# Substitutions in a minibinder against GreA

The target was GreA from Maridesulfovibrio salexigens, a bacterial transcription elongation factor. The site comprised a helix face, exposed loops and a neighbouring hydrophobic patch bordered by lysines.

Target sequence: MSTIPISKEGFAKIKAELASLKKERPEVIKAIAEAREEGDLKENGGYHAARERQGMLEAKINYIESRIPQFNVVDMTTLGGEKITFGATVTLEDIDTGAEKTYTIMGPDESDFKKGIISIESPVGKALLGKIEGDEVVVNAPKGKIEYGIVSVIFNGPIS

Starting minibinder, 64 residues: MKKKRKIRRYIFRFLSNDGLELEEAWDFDEDDEDKIIEEFIKWLKEQYGGKISKLIEVEIIDIQ

The predicted pose of the binder on its target:
Amino acid sequence: MSTIPISKEGFAKIKAELASLKKERPEVIKAIAEAREEGDLKENGGYHAARERQGMLEAKINYIESRIPQFNVVDMTTLGGEKITFGATVTLEDIDTGAEKTYTIMGPDESDFKKGIISIESPVGKALLGKIEGDEVVVNAPKGKIEYGIVSVIFNGPIS
Amino acid sequence: MKKKRKIRRYIFRFLSNDGLELEEAWDFDEDDEDKIIEEFIKWLKEQYGGKISKLIEVEIIDIQ
């Protein structure tokens, strides 16, 4: 089965989010019922707003539920090696400027650029996958192509 | 020399047509935020093929 990698910690977060969304269902149903009791559904702005919220809520629940069976839950403590894969922390050097950046590569459901966590499916993540220390990669950035040298590849275990 | 320019990270959070919340981020040393945002959005559409339904948030942070 084709799988989307996710850490144990990320999987727990997604399941908690799904549970939270499901707890919201009764609140939305109640809001719809209360709007209906006002007696004029055709012109009830509160009713229409509640129905829109219900649609968005159910769409998000359905999407997460469709993704959960596709997850390959990875124990980060088992990862290692020379090649950049899911879970790698990679230090890059912009060849033109010498500026360094450090990214941890995770699945699309766990990215957090404020913490330097990028998706394996992002342009940078795709370019790095399979590479090793000493390799060079070219990434298409908004301002044009950037060439990075790979300074180091390490596996730090679970992200906090 | 003169390293007074601040590098700022632009973090775009967006919703795909399939309902997936996604992020992309790039660093810029330019001052014209509106132009950067415009170019970044154009780049996002190229990378994701127009499968973006909604921009949720743009956050700008200093990284140096």

Initially, the binder's second strand ran from target Tyr63 and Arg67, past target Phe113, to the patch around target Pro142, which its first helix also touched. Below, target residues are labelled as such; all others belong to the binder.

Structures and outcomes were computed, not measured, so effects on binding are at best plausible estimates. Each mutant was made from and compared with the reference, the best design up to that point.

## 1. F12I and L55I

The double substitution F12I and L55I left predicted binding about unchanged and was not kept. These positions, in the first and third strands, made no steady target contact before or after, and both stayed hydrophobic.

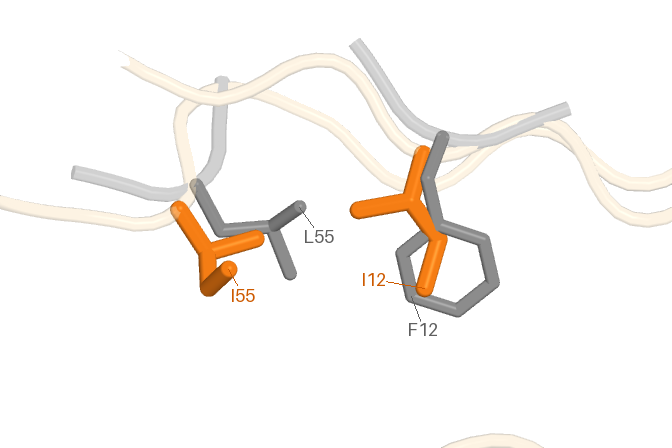
F12I and L55I, with no target residue near enough to draw; close-ups show old side chains gray, new ones orange and target residues blue. In every panel, a dashed line is a polar contact in that particular model; some don't hold up in repeat predictions, and the text doesn't count them.

## 2. D27Y

The D27Y mutant ranked far lower and was discarded. Asp27, in the second strand, had formed a salt bridge with target Lys101, which neutral tyrosine cannot replace. That loss may have mattered, but the mutant could not be placed reliably on the target.

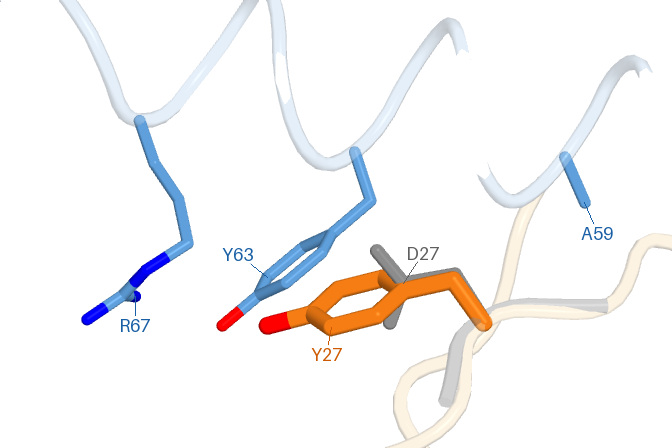
D27Y, with the old binder overlaid on the new pose, near target Ala59, Tyr63 and Arg67.

## 3. E23N and A25G

With E23N and A25G in the second strand, predicted affinity rose, and this mutant became the reference. Glu23 had hydrogen-bonded to the backbone of target Phe113. Asn23 kept that bond and added bonds to the backbone and side chain of target Ser111, while Gly25 gave up most of alanine's packing on target Phe113. A short amide that both donates and accepts hydrogen bonds plausibly suited this loop, although neither substitution was tested alone.

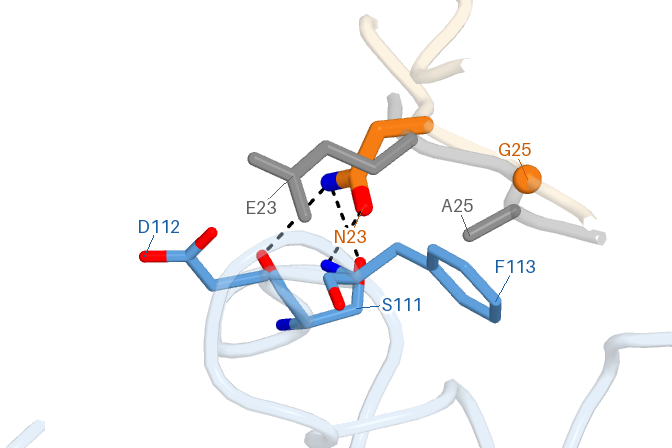
E23N and A25G beside target Ser111, Asp112 and Phe113.

## 4. I56L

I56L made little difference to the ranking, so the reference stood. Neither isomer at this third-strand position engaged the target steadily.

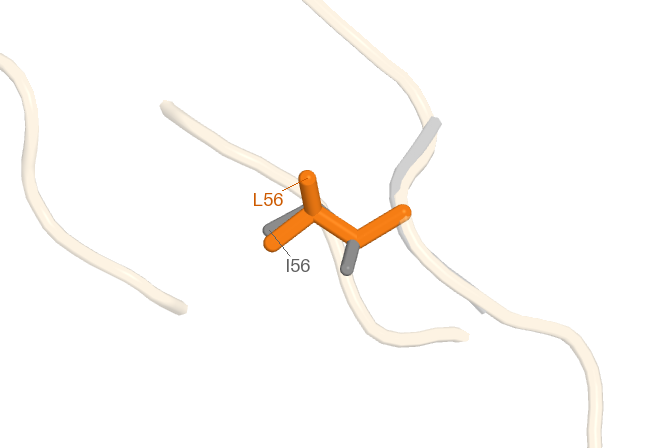
I56L, with no target residue close enough to show.

## 5. E24H and Q47V

Together, E24H and Q47V greatly reduced predicted binding and were dropped. Glu24, in the second strand, had grazed target Phe113, Ser122 and Pro123, while helical Gln47 had rested against that proline. The mutant's placement was too uncertain to identify new contacts or blame either substitution.

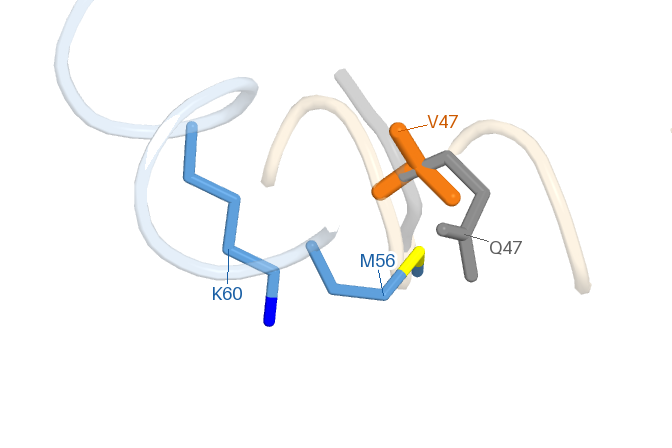
Q47V, with the old binder overlaid on the new pose, near target Met56 and Lys60.

## 6. E39Y

Predicted affinity held about level with E39Y, which was not adopted. In the helix, Glu39 had only brushed target Lys143 in the reference, whereas Tyr39 lay against it. Extra contact with this lysine was apparently not enough.

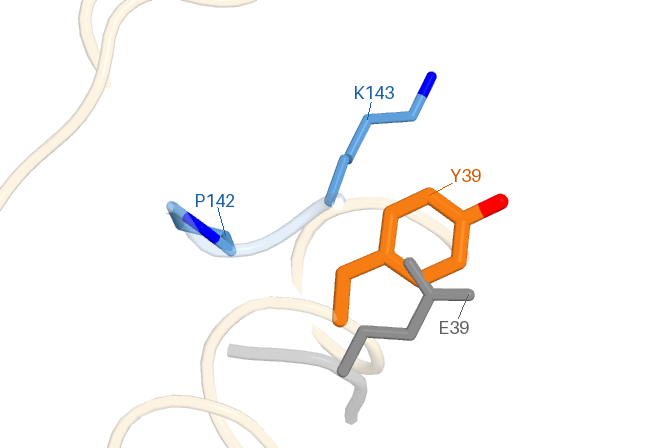
E39Y beside target Pro142 and Lys143.

## 7. K2S, R13Y and E39M

The mutant combining K2S, R13Y and E39M ranked far higher and became the reference. Loop position 2 still lacked steady target contact, and Tyr13, in the first strand, gained a light touch on target Lys114. Met39 packed against both target Pro142 and Lys143. Its flexible, nonpolar chain may have helped by covering the proline, which Tyr39 had not done, but its contribution was not isolated.

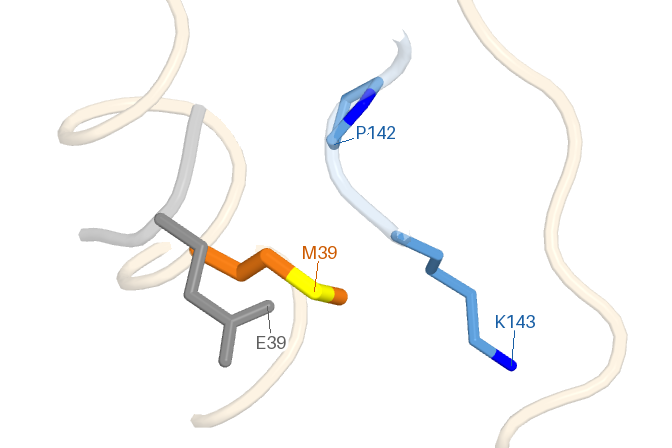
E39M beside target Pro142 and Lys143.

## 8. G19W

G19W left predicted binding essentially unchanged and was set aside. Gly19, in the second strand, had scarcely reached target Tyr63; tryptophan covered target Ala59, Lys60 and Tyr63. However, Leu20 lost its packing on target Tyr63 and Pro108, perhaps cancelling the gain.

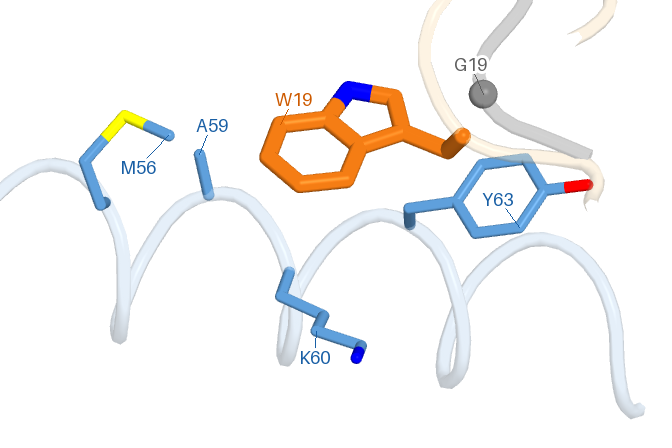
G19W beside target Met56, Ala59, Lys60 and Tyr63.

## 9. W26H

The W26H mutant ranked about level with the reference, which was retained. Trp26, in the second strand, had spanned target Val124, Val139, Ala141, Pro142 and Ile146; the smaller, more polar histidine kept only the proline contact. A salt bridge gained between Glu21 and target Lys60 may have compensated, but the contacts did not clearly explain this tolerance.

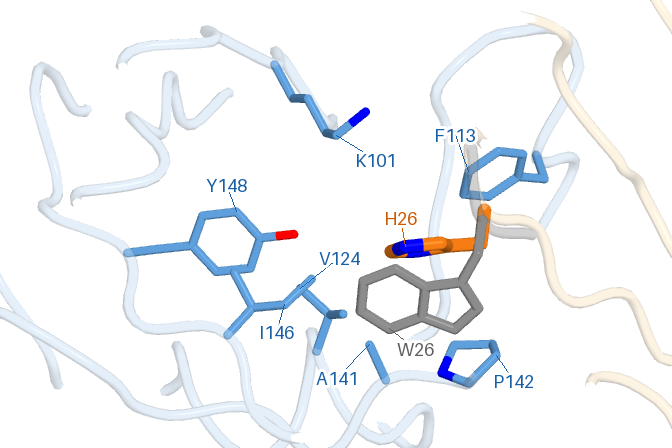
W26H among target residues including Val124, Ala141, Pro142 and Ile146.

## 10. N23H

Predicted affinity fell sharply with N23H, so Asn23 stayed. Histidine lay against target Ser111, Asp112 and Phe113 and kept the backbone bond to the last, but lost asparagine's hydrogen bonds to target Ser111. This suggested that polar geometry mattered more here than added packing.

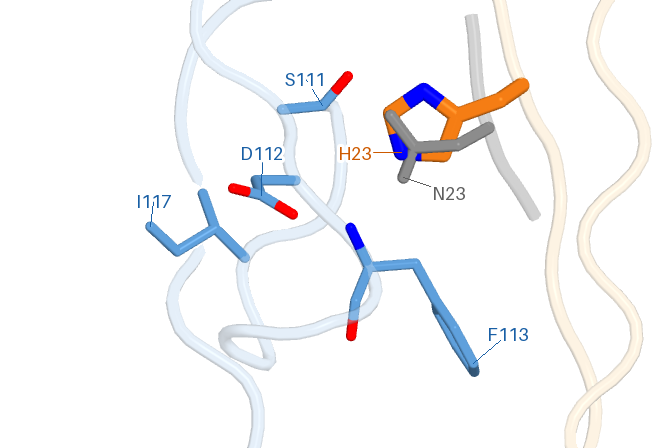
N23H beside target Ser111, Asp112, Phe113 and Ile117.

## 11. K45Y

K45Y slightly improved predicted binding and entered the reference. Neither residue at this helix position touched the target steadily. Glu30 gained packing against target Lys143, so the small benefit may have been indirect.

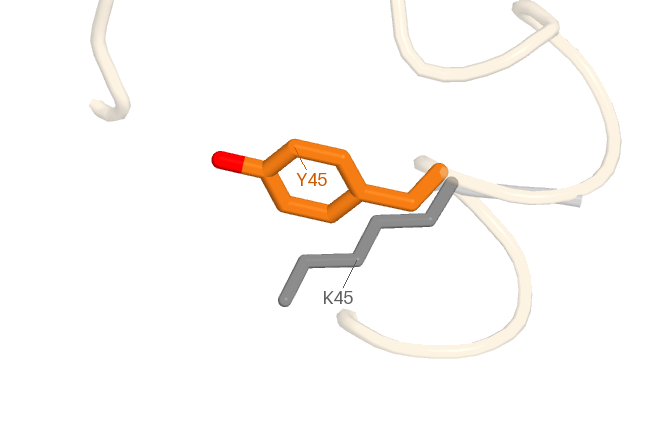
K45Y, with no target residue within drawing range.

## 12. G49P and K51R

The loop substitutions G49P and K51R hardly moved the ranking and were not carried forward. Neither original residue had a steady target contact, nor did Pro49. Arg51 approached target Lys126, a like charge, at no evident net cost.

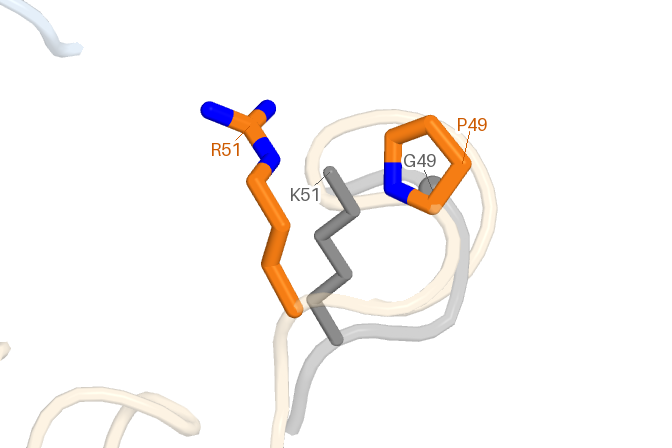
G49P and K51R, with no target residue near enough to draw.

## 13. W26F

With W26F, predicted binding was about the same, and the reference stood. Phenylalanine preserved contact with target Val124, Ala141 and Pro142 but not Val139 or Ile146. As with histidine, a smaller ring that still reached the proline seemed sufficient.

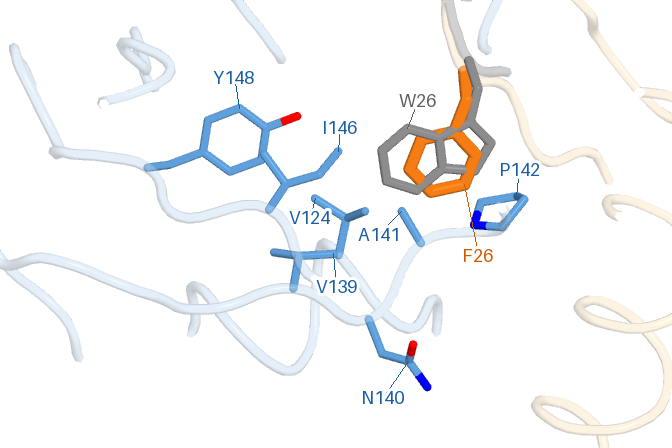
W26F among target residues including Val124, Val139, Ala141, Pro142 and Ile146.

## 14. D18R, N23E and G25V

Combining D18R, N23E and G25V gave a mutant that ranked far lower and was rejected. Loop residue Asp18 had skimmed target Tyr63; Arg18 hydrogen-bonded to target Gln70 but sat near positive target Arg67. Glu23 lost the bonds to target Ser111 and approached negative target Asp112, while Val25 pressed on target Phe113. Repulsion, lost bonds and crowding could each have contributed.

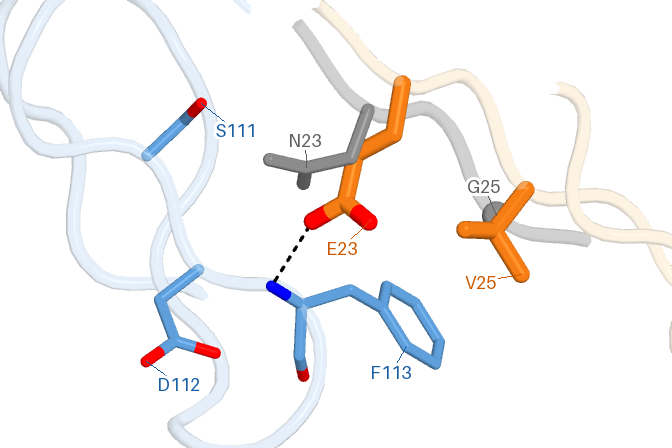
N23E and G25V beside target Ser111, Asp112 and Phe113.

## 15. D18R and W43F

Pairing D18R with W43F caused a large fall in predicted affinity, and neither was kept. Arg18 made no steady target contact. In the helix, Phe43 still met target Asn140, Ala141 and Pro142, but lost tryptophan's packing on target Pro123 and its hydrogen bond to the backbone of target Asn140. The missing donor was a plausible cause, though not an isolated one.

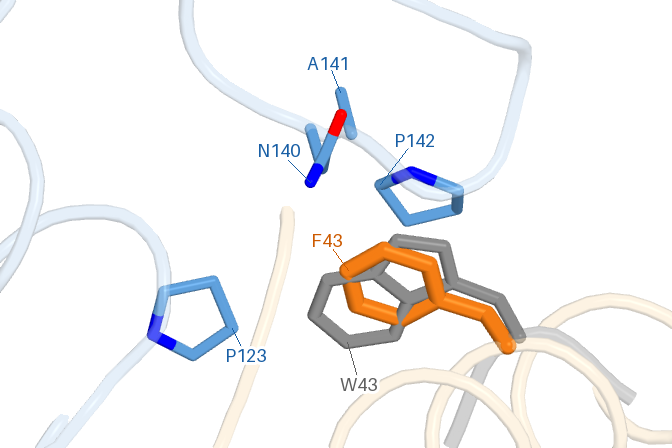
W43F beside target Pro123, Asn140, Ala141 and Pro142.

## 16. L22M, F40L and W43Y

L22M, F40L and W43Y together left predicted binding roughly unchanged and were not retained. In the second strand, position 22 traded a faint contact with target Pro108 for one with target Ser111. Helical Leu40 engaged target Pro142 more than phenylalanine had. Tyr43 preserved the bond to the backbone of target Asn140, supporting the inference that a donor mattered here.

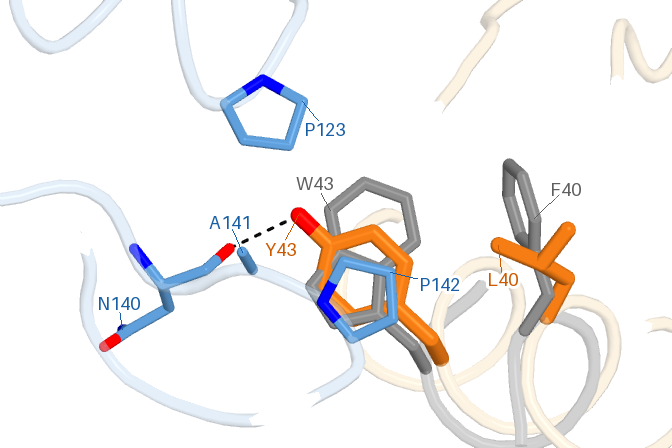
W43Y and F40L beside target Pro123, Asn140, Ala141 and Pro142.

## 17. L20I

The L20I mutant ranked alongside the reference without replacing it. This second-strand position kept its packing on target Tyr63 and Pro108 and exchanged target Arg67 for Asp109. Either branched hydrophobic side chain appeared to fit.

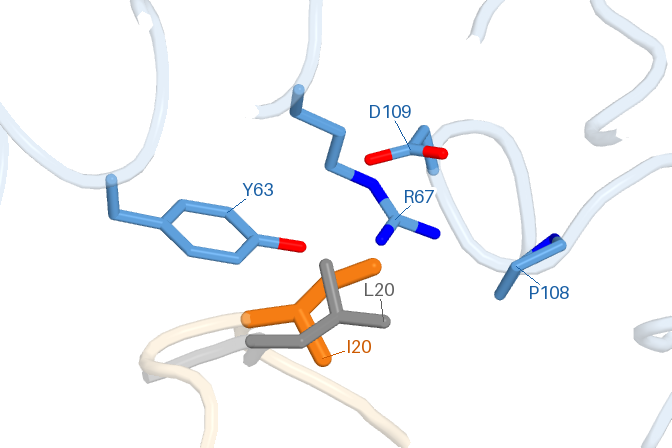
L20I beside target Tyr63, Arg67, Pro108 and Asp109.

## 18. G25V

On its own, G25V strongly reduced predicted binding, so glycine remained. Valine packed against target Phe113, which glycine had only grazed, but Arg9 lost its packing there, as did Ile11 on target Lys114 and Leu20 on target Arg67. The added bulk probably wedged the binder's strands away from their partners.

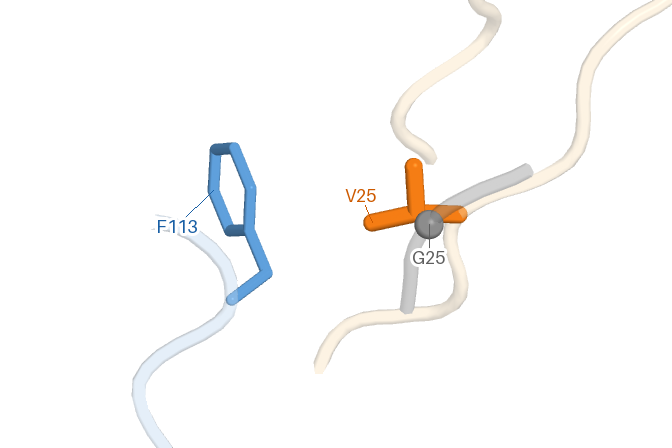
G25V beside target Phe113.

## 19. G19M, E24S and E59Q

The mutant carrying G19M, E24S and E59Q ranked far lower and was discarded. Met19 gained packing on target Ala59 and Tyr63, and Ser24, like glutamate, made only marginal contact. In the third strand, neutral Gln59 lost Glu59's salt bridge to target Lys114. Since tryptophan had been tolerated at position 19, the lost acids were likelier causes, though neither was tested separately.

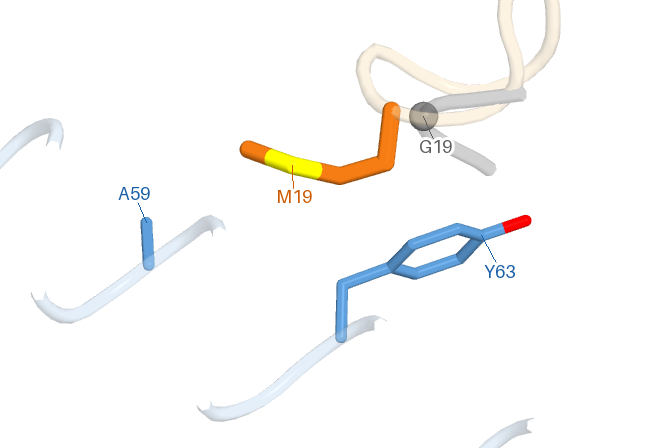
G19M beside target Ala59 and Tyr63.

## The final design and what GreA wants

The best design was mutant 11, which carried K2S, R13Y, E23N, A25G, E39M and K45Y. It ranked far higher than the start, and its interface was predicted with confidence.

Final sequence: MSKKRKIRRYIFYFLSNDGLELNEGWDFDEDDEDKIIEMFIKWLYEQYGGKISKLIEVEIIDIQ

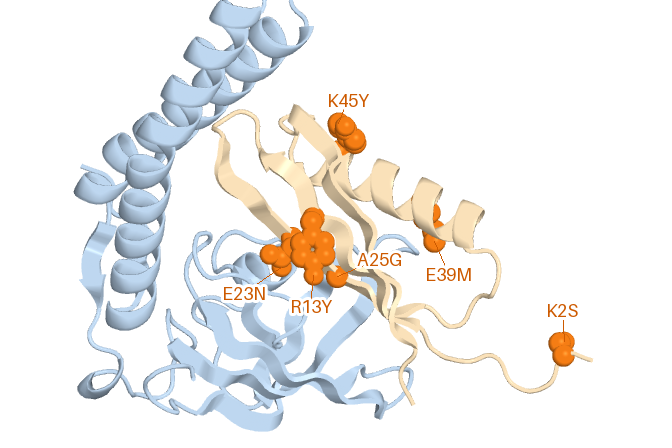
The whole final complex, with the target pale blue, the binder pale orange and side chains that differ from the start as orange spheres.

The predictions favored a close fit to the target loop from Ser111 to Lys114: a short amide at position 23 for hydrogen bonding and glycine at 25, with Arg9, Ile11 and Ile61 packing alongside. Around target Pro142, they favored an aromatic ring at 26, an aromatic hydrogen-bond donor at 43 and possibly methionine at 39, with Phe28 adding contact. Leucine or isoleucine served at 20, against target Tyr63. Acidic Asp27, Glu30 and Glu59 paired with target Lys101, Lys143 and Lys114, respectively.

The predictions disfavored histidine at 23, valine at 25 and tyrosine at 27. Evidence from combined substitutions also cautioned, less firmly, against arginine at 18, glutamate at 23, phenylalanine at 43 and replacing Glu24, Gln47 or Glu59. Overall, they favored preserving the central hydrogen bonds and charge pairs over simply adding bulk.